The target was a bacterial uracil-DNA glycosylase-like domain-containing protein: MNLRLYFQYMNAFPSTKKILLVGEAPGHKGCGVTGIPFTSGAAFQDGQHPLLQQLNSQISLPYVESENTATIVWEYLYAKENTPLFWNSFPFHPHPESTQATNRAPTNDEIDEGVRYLREIREWYRPDVVASVGWKGMRGLSKAFPGENFLYIRHPSFGGKRDFISGMENVI

The starting binder was a nanobody of 116 residues: QVQLVESGGGLVRTGGSLRLSCAASGSKISDFLIKWYRQAPGLQREWIATIENPEDTWYASSVEGRFTGSRENEETVYLYLNNLEPEDTAVYYCEVFDKRTERFYWGQGTQVTVSS

In silico complex, binder last:
Amino acid sequence: MNLRLYFQYMNAFPSTKKILLVGEAPGHKGCGVTGIPFTSGAAFQDGQHPLLQQLNSQISLPYVESENTATIVWEYLYAKENTPLFWNSFPFHPHPESTQATNRAPTNDEIDEGVRYLREIREWYRPDVVASVGWKGMRGLSKAFPGENFLYIRHPSFGGKRDFISGMENVI
Amino acid sequence: QVQLVESGGGLVRTGGSLRLSCAASGSKISDFLIKWYRQAPGLQREWIATIENPEDTWYASSVEGRFTGSRENEETVYLYLNNLEPEDTAVYYCEVFDKRTERFYWGQGTQVTVSS
């Protein structure tokens, strides 16, 4: 539900450049709750970004969590002309009640499913720029589009905020 | 800065085999996403294989079943070329993404020539 609404609003959201950012697997408190990559429930409630404000009236959240990565990303994006479409390379989506949806390796079927979704999203969205956020994003893009290279943006976690912002300036 | 050296090319008859290698200096191969490309004269560069660290690999349909990538140590990646045909004649390049430096690097290539 939330993901379908996210895609609808992203397709209609004004921008001069379409950007697809591909990140890691879902986090428990952010994407795991919202269903939207790099986005926490707190980003919807506390965020000032116009896209999140538009979505906030339409989305369904079972509960609200804060996530540091989502906070960094959406604070950065607030004043930017373009807003990227976010996706995860390995979209294993833990249910909200699952506290064990963790760092297990994906199955071959899950990997194939992630590759299929990534190809479908790129074909549908037709981005001008595709970039990875973090190593696992680069890995996923390489599996989906093996003959192609992509821009690399440092994941903002673990002291990466400055490098994330610097990398984003090359694509936004 | 990472430097890449491809080697193992040469002249071989149709049906023959070669082993190409891609050696990196200044970093471990385990920190790389490695791709193999080839370019015949007058043609665009063609992707042929990707070797992820660890051991996940995949191939272009034109070479699948005949070419095999492997990582046999932390410094060298290999591409085994089997059942070679004249249309496999090209300069073969490795390209790496080094996640430590967050940059792409390319070698100068190694020539493979397949005679009939």

Residues are numbered sequentially along each chain, not by an antibody scheme. All structures and binding outcomes were computed, and none was measured.

The site had a helical part, made up of target Trp135, Met138, Arg139, Ser142 and Lys143, and a loop part between target Pro146 and Arg154. On the helix, binder Leu33 and Lys99 lay against Trp135, binder Glu52 formed a salt bridge with Arg139, and binder Trp58 covered Ser142 and Lys143. Binder Phe97 spanned the two parts, touching target Trp135, Met138 and Tyr152. Along the loop, binder Lys35 hydrogen-bonded to the backbone of Pro146 and Glu148, and framework Trp47 rested on Pro146 and Gly147. Binder Lys35, Glu95 and Phe104 converged on target Asn149, while binder Glu102 met target Tyr152. Each design was built on the best so far, the incumbent, and compared with it.

With Phe32 to Pro, Asp56 to His and Lys99 to Thr applied, predicted binding was greatly reduced. Phe32 in CDR1 had only grazed target Trp135, and Lys99 in CDR3 had lain against that ring. Asp56 in CDR2 had sat at the edge of target Arg139 and Lys143. The variant could not be placed reliably, so it offered no new contacts to read. Proline may have distorted CDR1, and histidine removed a negative charge near two basic residues. The starting binder remained the incumbent.

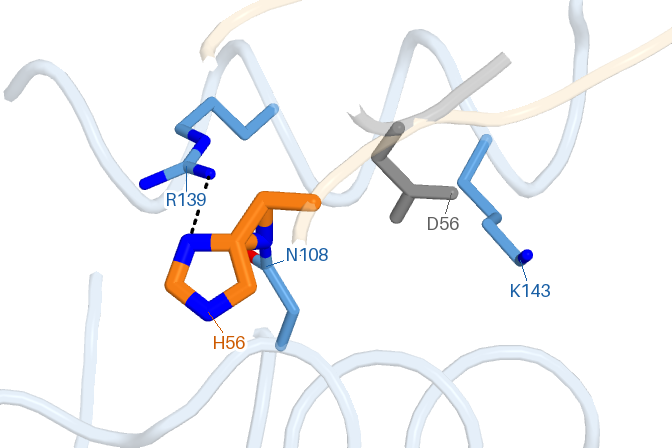
Asp56 to His is shown near target Asn108, Arg139 and Lys143, with the old side chain gray, the new one orange and the target residues blue. Each close-up shows one of several predicted models, with close polar atoms joined by dashes; the text goes by what most predictions agree on, which may be fewer bonds.

With Glu52 to Asp and Pro54 to Asp in place, modelled binding was stronger than for the incumbent. The shorter Asp52 no longer lay along target Arg139 but kept the salt bridge, and Asp54 formed another where proline had made no consistent contact. Arginine can engage several carboxylates, which probably suited this more acidic CDR2. Binder Asn53 also settled against target Trp135, and binder Phe104 reached target Met138. Both substitutions were carried forward.

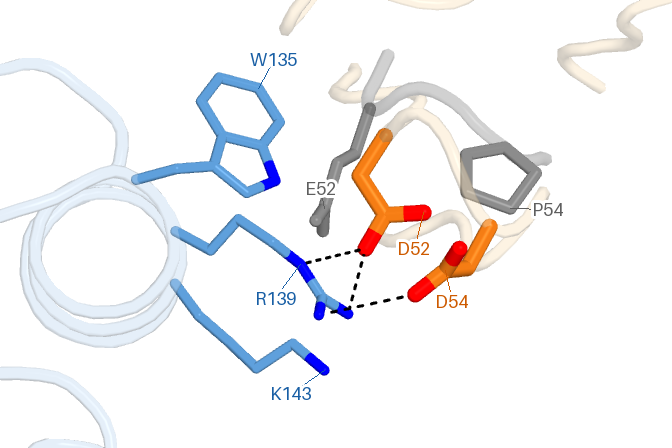
Glu52 to Asp and Pro54 to Asp are shown with target Trp135, Arg139 and Lys143.

Asn53 to Ala with Lys99 to Phe was predicted to be roughly affinity-neutral. Both positions kept their contact with target Trp135, and the phenyl ring extended to Met138 and Tyr152. Binder Asp52 gained contact with target Trp135, as did binder Trp58 with target Ser142. However, binder Phe97 lost Trp135 and binder Phe104 lost Met138, so the new ring seemed to take over surface that its neighbours had already covered. Neither substitution was kept from this design.

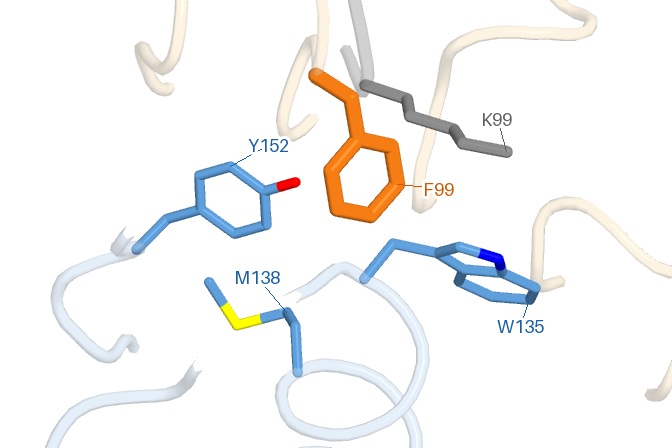
Lys99 to Phe is shown with target Trp135, Met138 and Tyr152.

Once Glu95 to Lys and Phe97 to His were introduced, the binder was expected to hold the target far more loosely. In CDR3, Glu95 had hydrogen-bonded to target Asn149, and Phe97 had nestled among target Trp135, Met138 and Tyr152. No dependable complex emerged. The more polar histidine may have suited that hydrophobic patch poorly, although the charge reversal at position 95 could equally have been responsible. The incumbent stood.

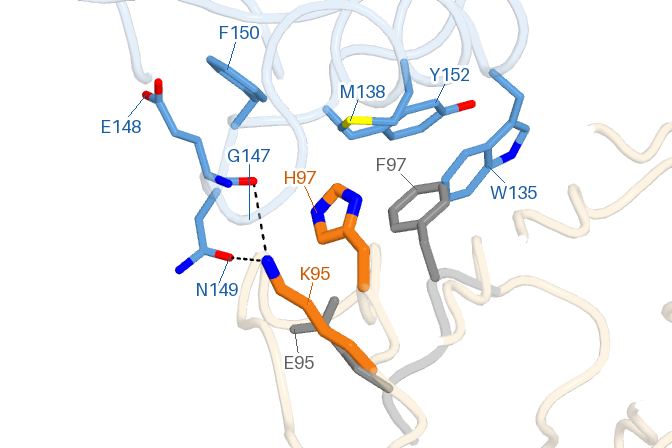
Phe97 to His and Glu95 to Lys are shown with target residues including Trp135, Met138, Asn149 and Tyr152.

With Leu33 to Ile, Lys35 to Gln and Asp56 to Lys applied, computed binding fell sharply. In the incumbent, Leu33 touched target Trp135, Lys35 bonded to the backbone of target Pro146 and Glu148, and Asp56 paired with target Arg139. The variant's placement was uncertain, and it was dropped. Neutral glutamine may have held the backbone carbonyls less well than the longer, charged lysine, while Lys56 risked repulsion from the basic helix.

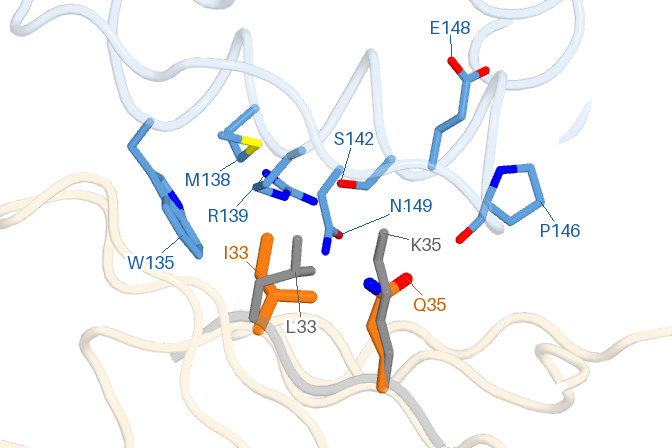
Lys35 to Gln and Leu33 to Ile are laid onto the incumbent's pose, near target Trp135, Pro146, Glu148 and Asn149.

With Leu33 to Ile, Phe97 to Trp and Phe104 to Met in place, predicted binding was much weaker than for the incumbent. Together the original residues had covered target Trp135, Met138, Asn149 and Tyr152, and no credible arrangement replaced those contacts. All the new side chains were hydrophobic, which suggested a problem of shape, perhaps an indole too large for the space at position 97. The design was set aside.

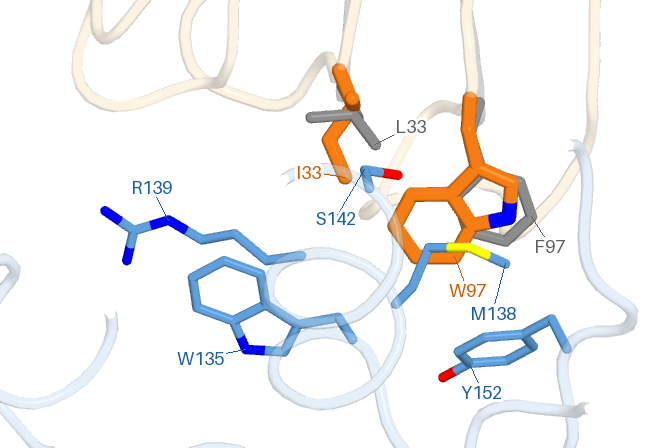
Phe97 to Trp and Leu33 to Ile are shown with target residues including Trp135, Met138 and Tyr152.

The combination of Leu33 to Asn, Glu95 to Gln and Glu102 to Tyr was modelled as strongly affinity-reducing. These positions had contacted target Trp135, Asn149 and Tyr152, respectively. A polar amide at position 33 was plausibly a poor partner for the tryptophan ring, but without a trustworthy complex its effect could not be separated from the removal of two CDR3 charges. Nothing was carried forward.

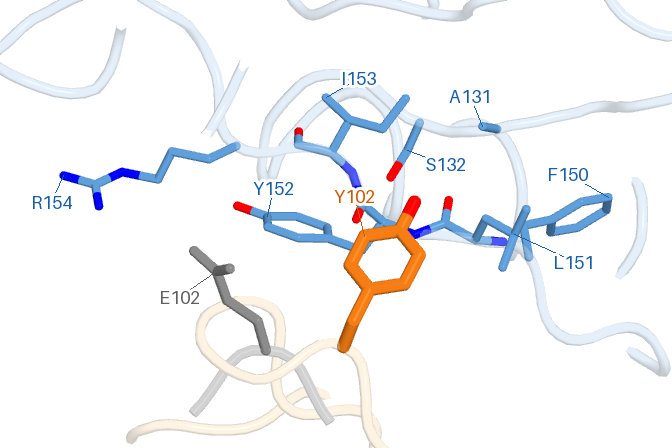
Glu102 to Tyr is laid onto the incumbent's pose, near target Phe150, Tyr152 and Arg154.

Once Leu33 to Ile, Asp52 to Ser and Glu102 to Ile were made, the nanobody was predicted to bind much more loosely. It found no convincing position on the target. Serine could not reproduce the salt bridge from Asp52 to target Arg139, and a branched isoleucine may have fitted poorly where Glu102 had met target Tyr152. The part played by position 33, beside target Trp135, was unresolved. The incumbent was retained.

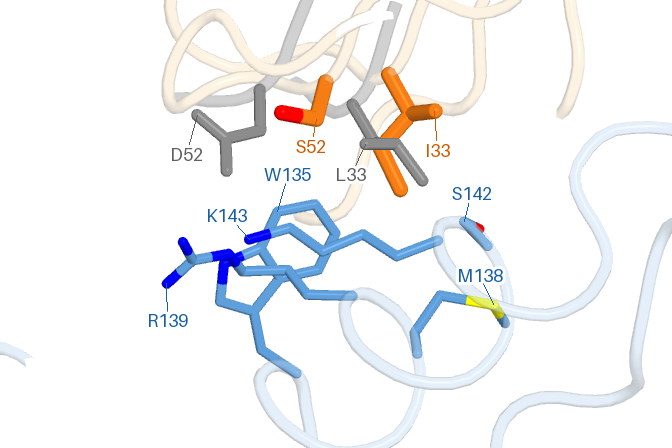
Leu33 to Ile and Asp52 to Ser are shown with target Trp135, Met138, Arg139, Ser142 and Lys143.

With Leu33 to Ile, Asn53 to Ala and Thr57 to Ser applied, predicted binding was enhanced. Where leucine had touched only target Trp135, Ile33 also reached Met138 and Ser142. Ala53 stayed against Trp135, and position 57 made no lasting contact before or after. Binder Tyr37 and Thr50 gained hydrogen bonds to target Asn149 and the Pro146 backbone, respectively, while binder Asp52 and Asp56 lost their bridges to Arg139 and binder Glu95 lost its bond to Asn149. The broader fit of Ile33 may have helped, though it was not tested alone. Its earlier failures therefore probably depended on the accompanying substitutions. This design became the incumbent.

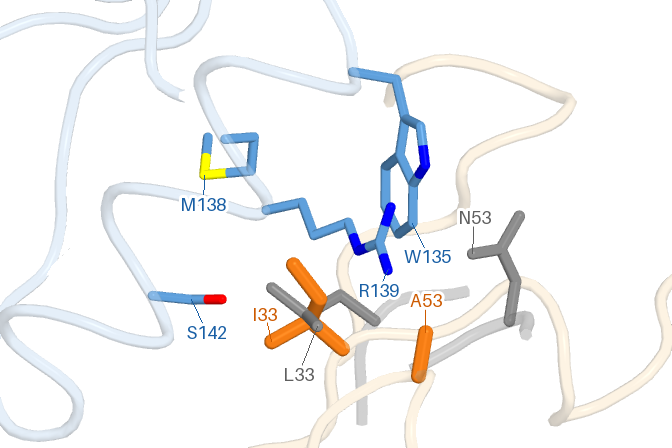
Leu33 to Ile and Asn53 to Ala are shown with target Trp135, Met138, Arg139 and Ser142.

With Phe32 to Met and Ile34 to Thr in place, computed binding was stronger than for the incumbent. Neither original residue had consistently touched the target. Met32 merely brushed target Trp135 and Thr34 made no stable contact, so direct contacts did not explain the gain. An adjustment of CDR1 around Ile33 was one possibility. Binder Asp52 regained target Arg139, binder Glu95 and Phe104 engaged target Asn149, and the contacts from binder Tyr37 and Thr50 disappeared. Both substitutions were kept.

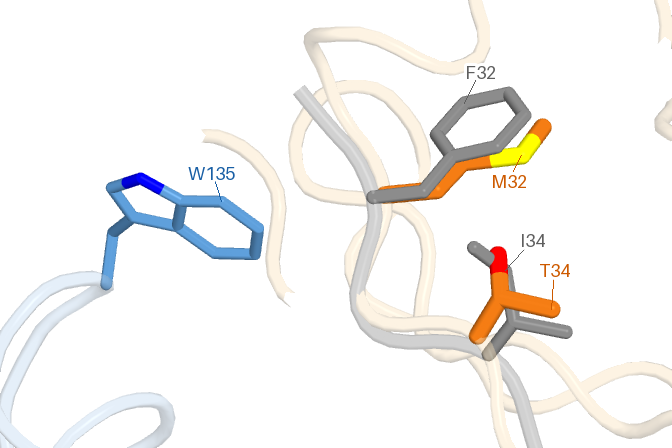
Phe32 to Met and Ile34 to Thr are shown with target Trp135.

The prediction for Trp58 to Thr with Lys99 to Tyr was a large reduction in affinity. Trp58 had stretched across target Lys143 and Pro146, and Lys99 had flanked target Trp135. The variant gave no reliable complex and was discarded. Because an aromatic residue at position 99 had been tolerated in an earlier background, suspicion fell mainly on replacing the broad indole with a small threonine.

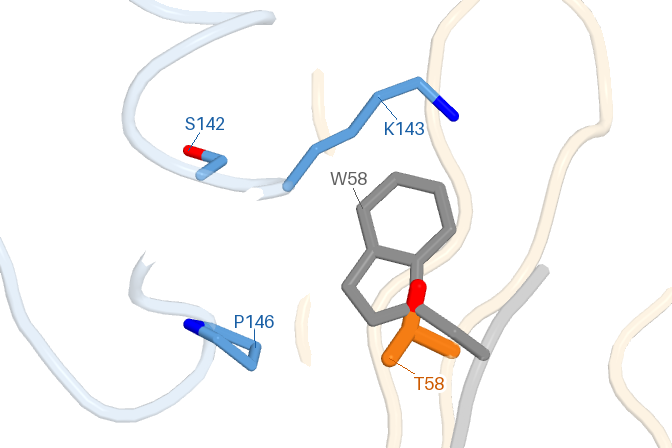
Trp58 to Thr is shown with target Ser142, Lys143 and Pro146.

Once Ile33 to Asn and Phe104 to Leu were introduced, the binder was expected to grip the target far less tightly. Ile33 had sat among target Trp135, Met138, Arg139 and Ser142, while Phe104 had linked target Met138 and Asn149. The new contacts could not be established. Asparagine at position 33 had again accompanied a large loss, consistent with a need for nonpolar surface there, although losing the Phe104 ring may also have mattered. The incumbent stayed.

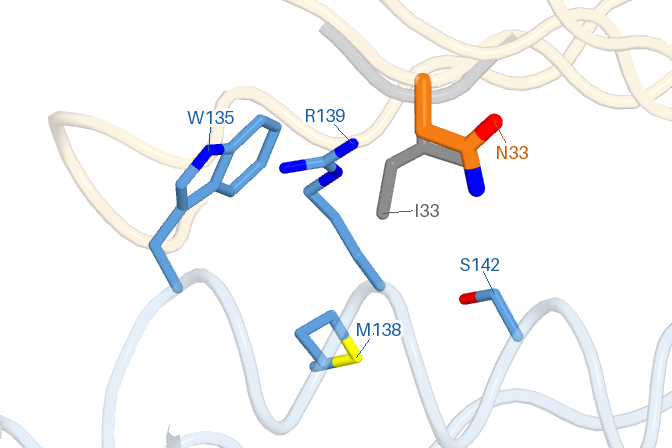
Ile33 to Asn is laid onto the incumbent's pose, with target Trp135, Met138, Arg139 and Ser142.

With Asp31 to Leu, Ile33 to Phe and Asp52 to Gln applied, modelled binding was severely reduced. Asp31 had only skimmed target Trp135, so the other positions offered readier explanations. Phenylalanine may have been too bulky for the place Ile33 occupied on the helix, and glutamine lacked the charge that had paired Asp52 with target Arg139. No well-defined complex was available to settle this, and the design was dropped.

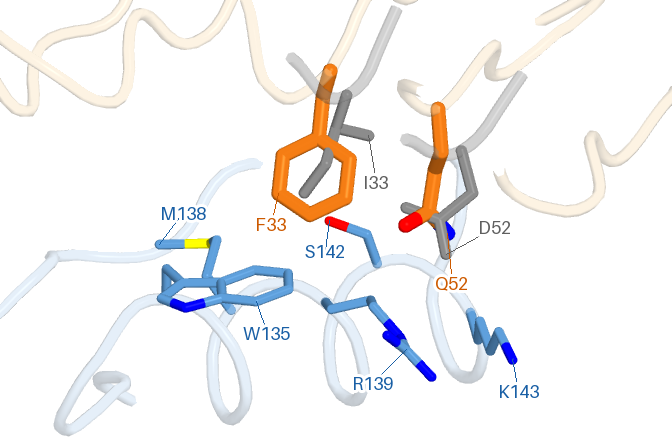
Ile33 to Phe and Asp52 to Gln are shown with target Trp135, Met138, Arg139, Ser142 and Lys143.

With Asp31 to Glu and Phe97 to Ala in place, predicted binding was far weaker than for the incumbent. The first substitution conserved a charge at the fringe of target Trp135. The second removed the ring that had contacted target Trp135, Met138 and Tyr152, and was the likelier reason that the binder could no longer be placed with confidence. Neither was retained.

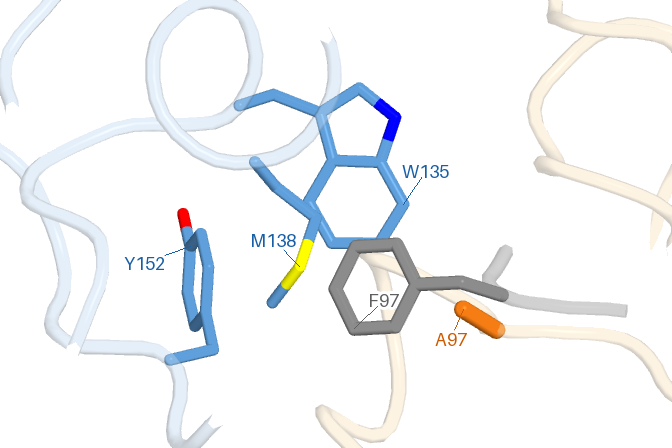
Phe97 to Ala is shown with target Trp135, Met138 and Tyr152.

Lys35 to Glu, Glu102 to Asp and Phe104 to Ser were together computed to be strongly affinity-reducing. Lys35 had bonded to target Asn149 and the backbone of Pro146 and Glu148, and a carboxylate could not donate such hydrogen bonds. The smaller Asp102 and Ser104 also offered less surface to target Tyr152 and Met138. Any of these changes could have accounted for the lack of a dependable complex, and the incumbent was unchanged.

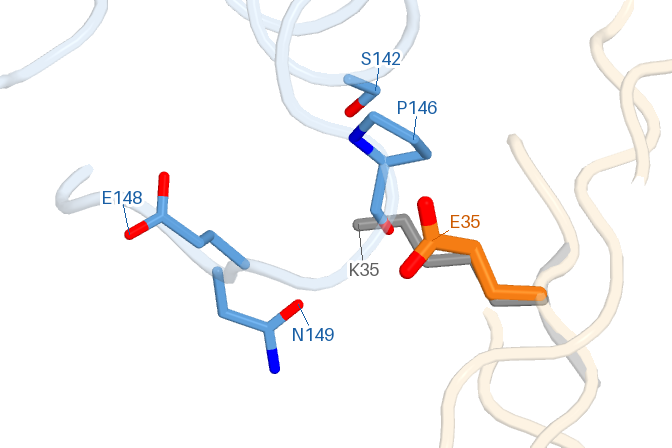
Lys35 to Glu is laid onto the incumbent's pose, with target Ser142, Pro146, Glu148 and Asn149.

The best design overall carried Phe32 to Met, Leu33 to Ile, Ile34 to Thr, Glu52 to Asp, Asn53 to Ala, Pro54 to Asp and Thr57 to Ser. It was predicted to bind far better than the starting nanobody, with moderate confidence in the modelled interface.

Its sequence was: QVQLVESGGGLVRTGGSLRLSCAASGSKISDMITKWYRQAPGLQREWIATIDADEDSWYASSVEGRFTGSRENEETVYLYLNNLEPEDTAVYYCEVFDKRTERFYWGQGTQVTVSS

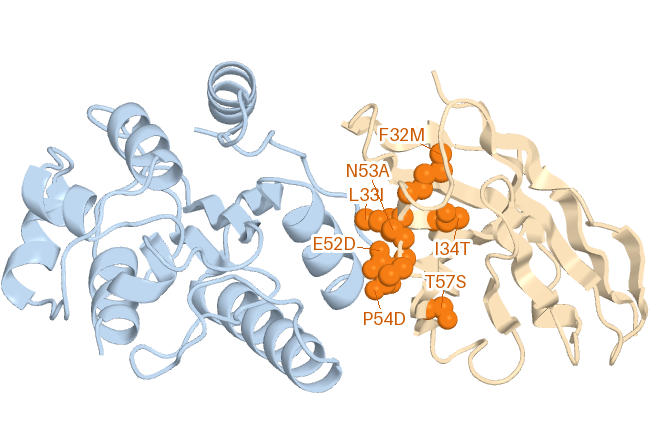
The whole final complex is shown with the target pale blue, the binder pale orange and the side chains that differ from the start as orange spheres.

The predictions favored a binder that combined closely fitted hydrophobic residues with well-placed charges. The patch around target Trp135, Met138 and Tyr152 was best served by a branched aliphatic residue at binder position 33 and phenyl rings at 97 and 104, bordered by Ala53, Lys99 and Glu102. The basic side of the helix suited an acidic CDR2, with Asp52 and Asp54 on target Arg139 and Asp56 on target Lys143. The target loop was held by the charged donor Lys35, the hydrogen bond from Glu95 and the broad rings of Trp47 and Trp58.

The predictions disfavored designs with a polar or aromatic residue at binder position 33, a replacement for Lys35, Trp58, Phe97 or Phe104, or no acid at 52, 56, 95 or 102. Every design changed several residues at once, so these cautions applied to combinations and were not established for any single substitution.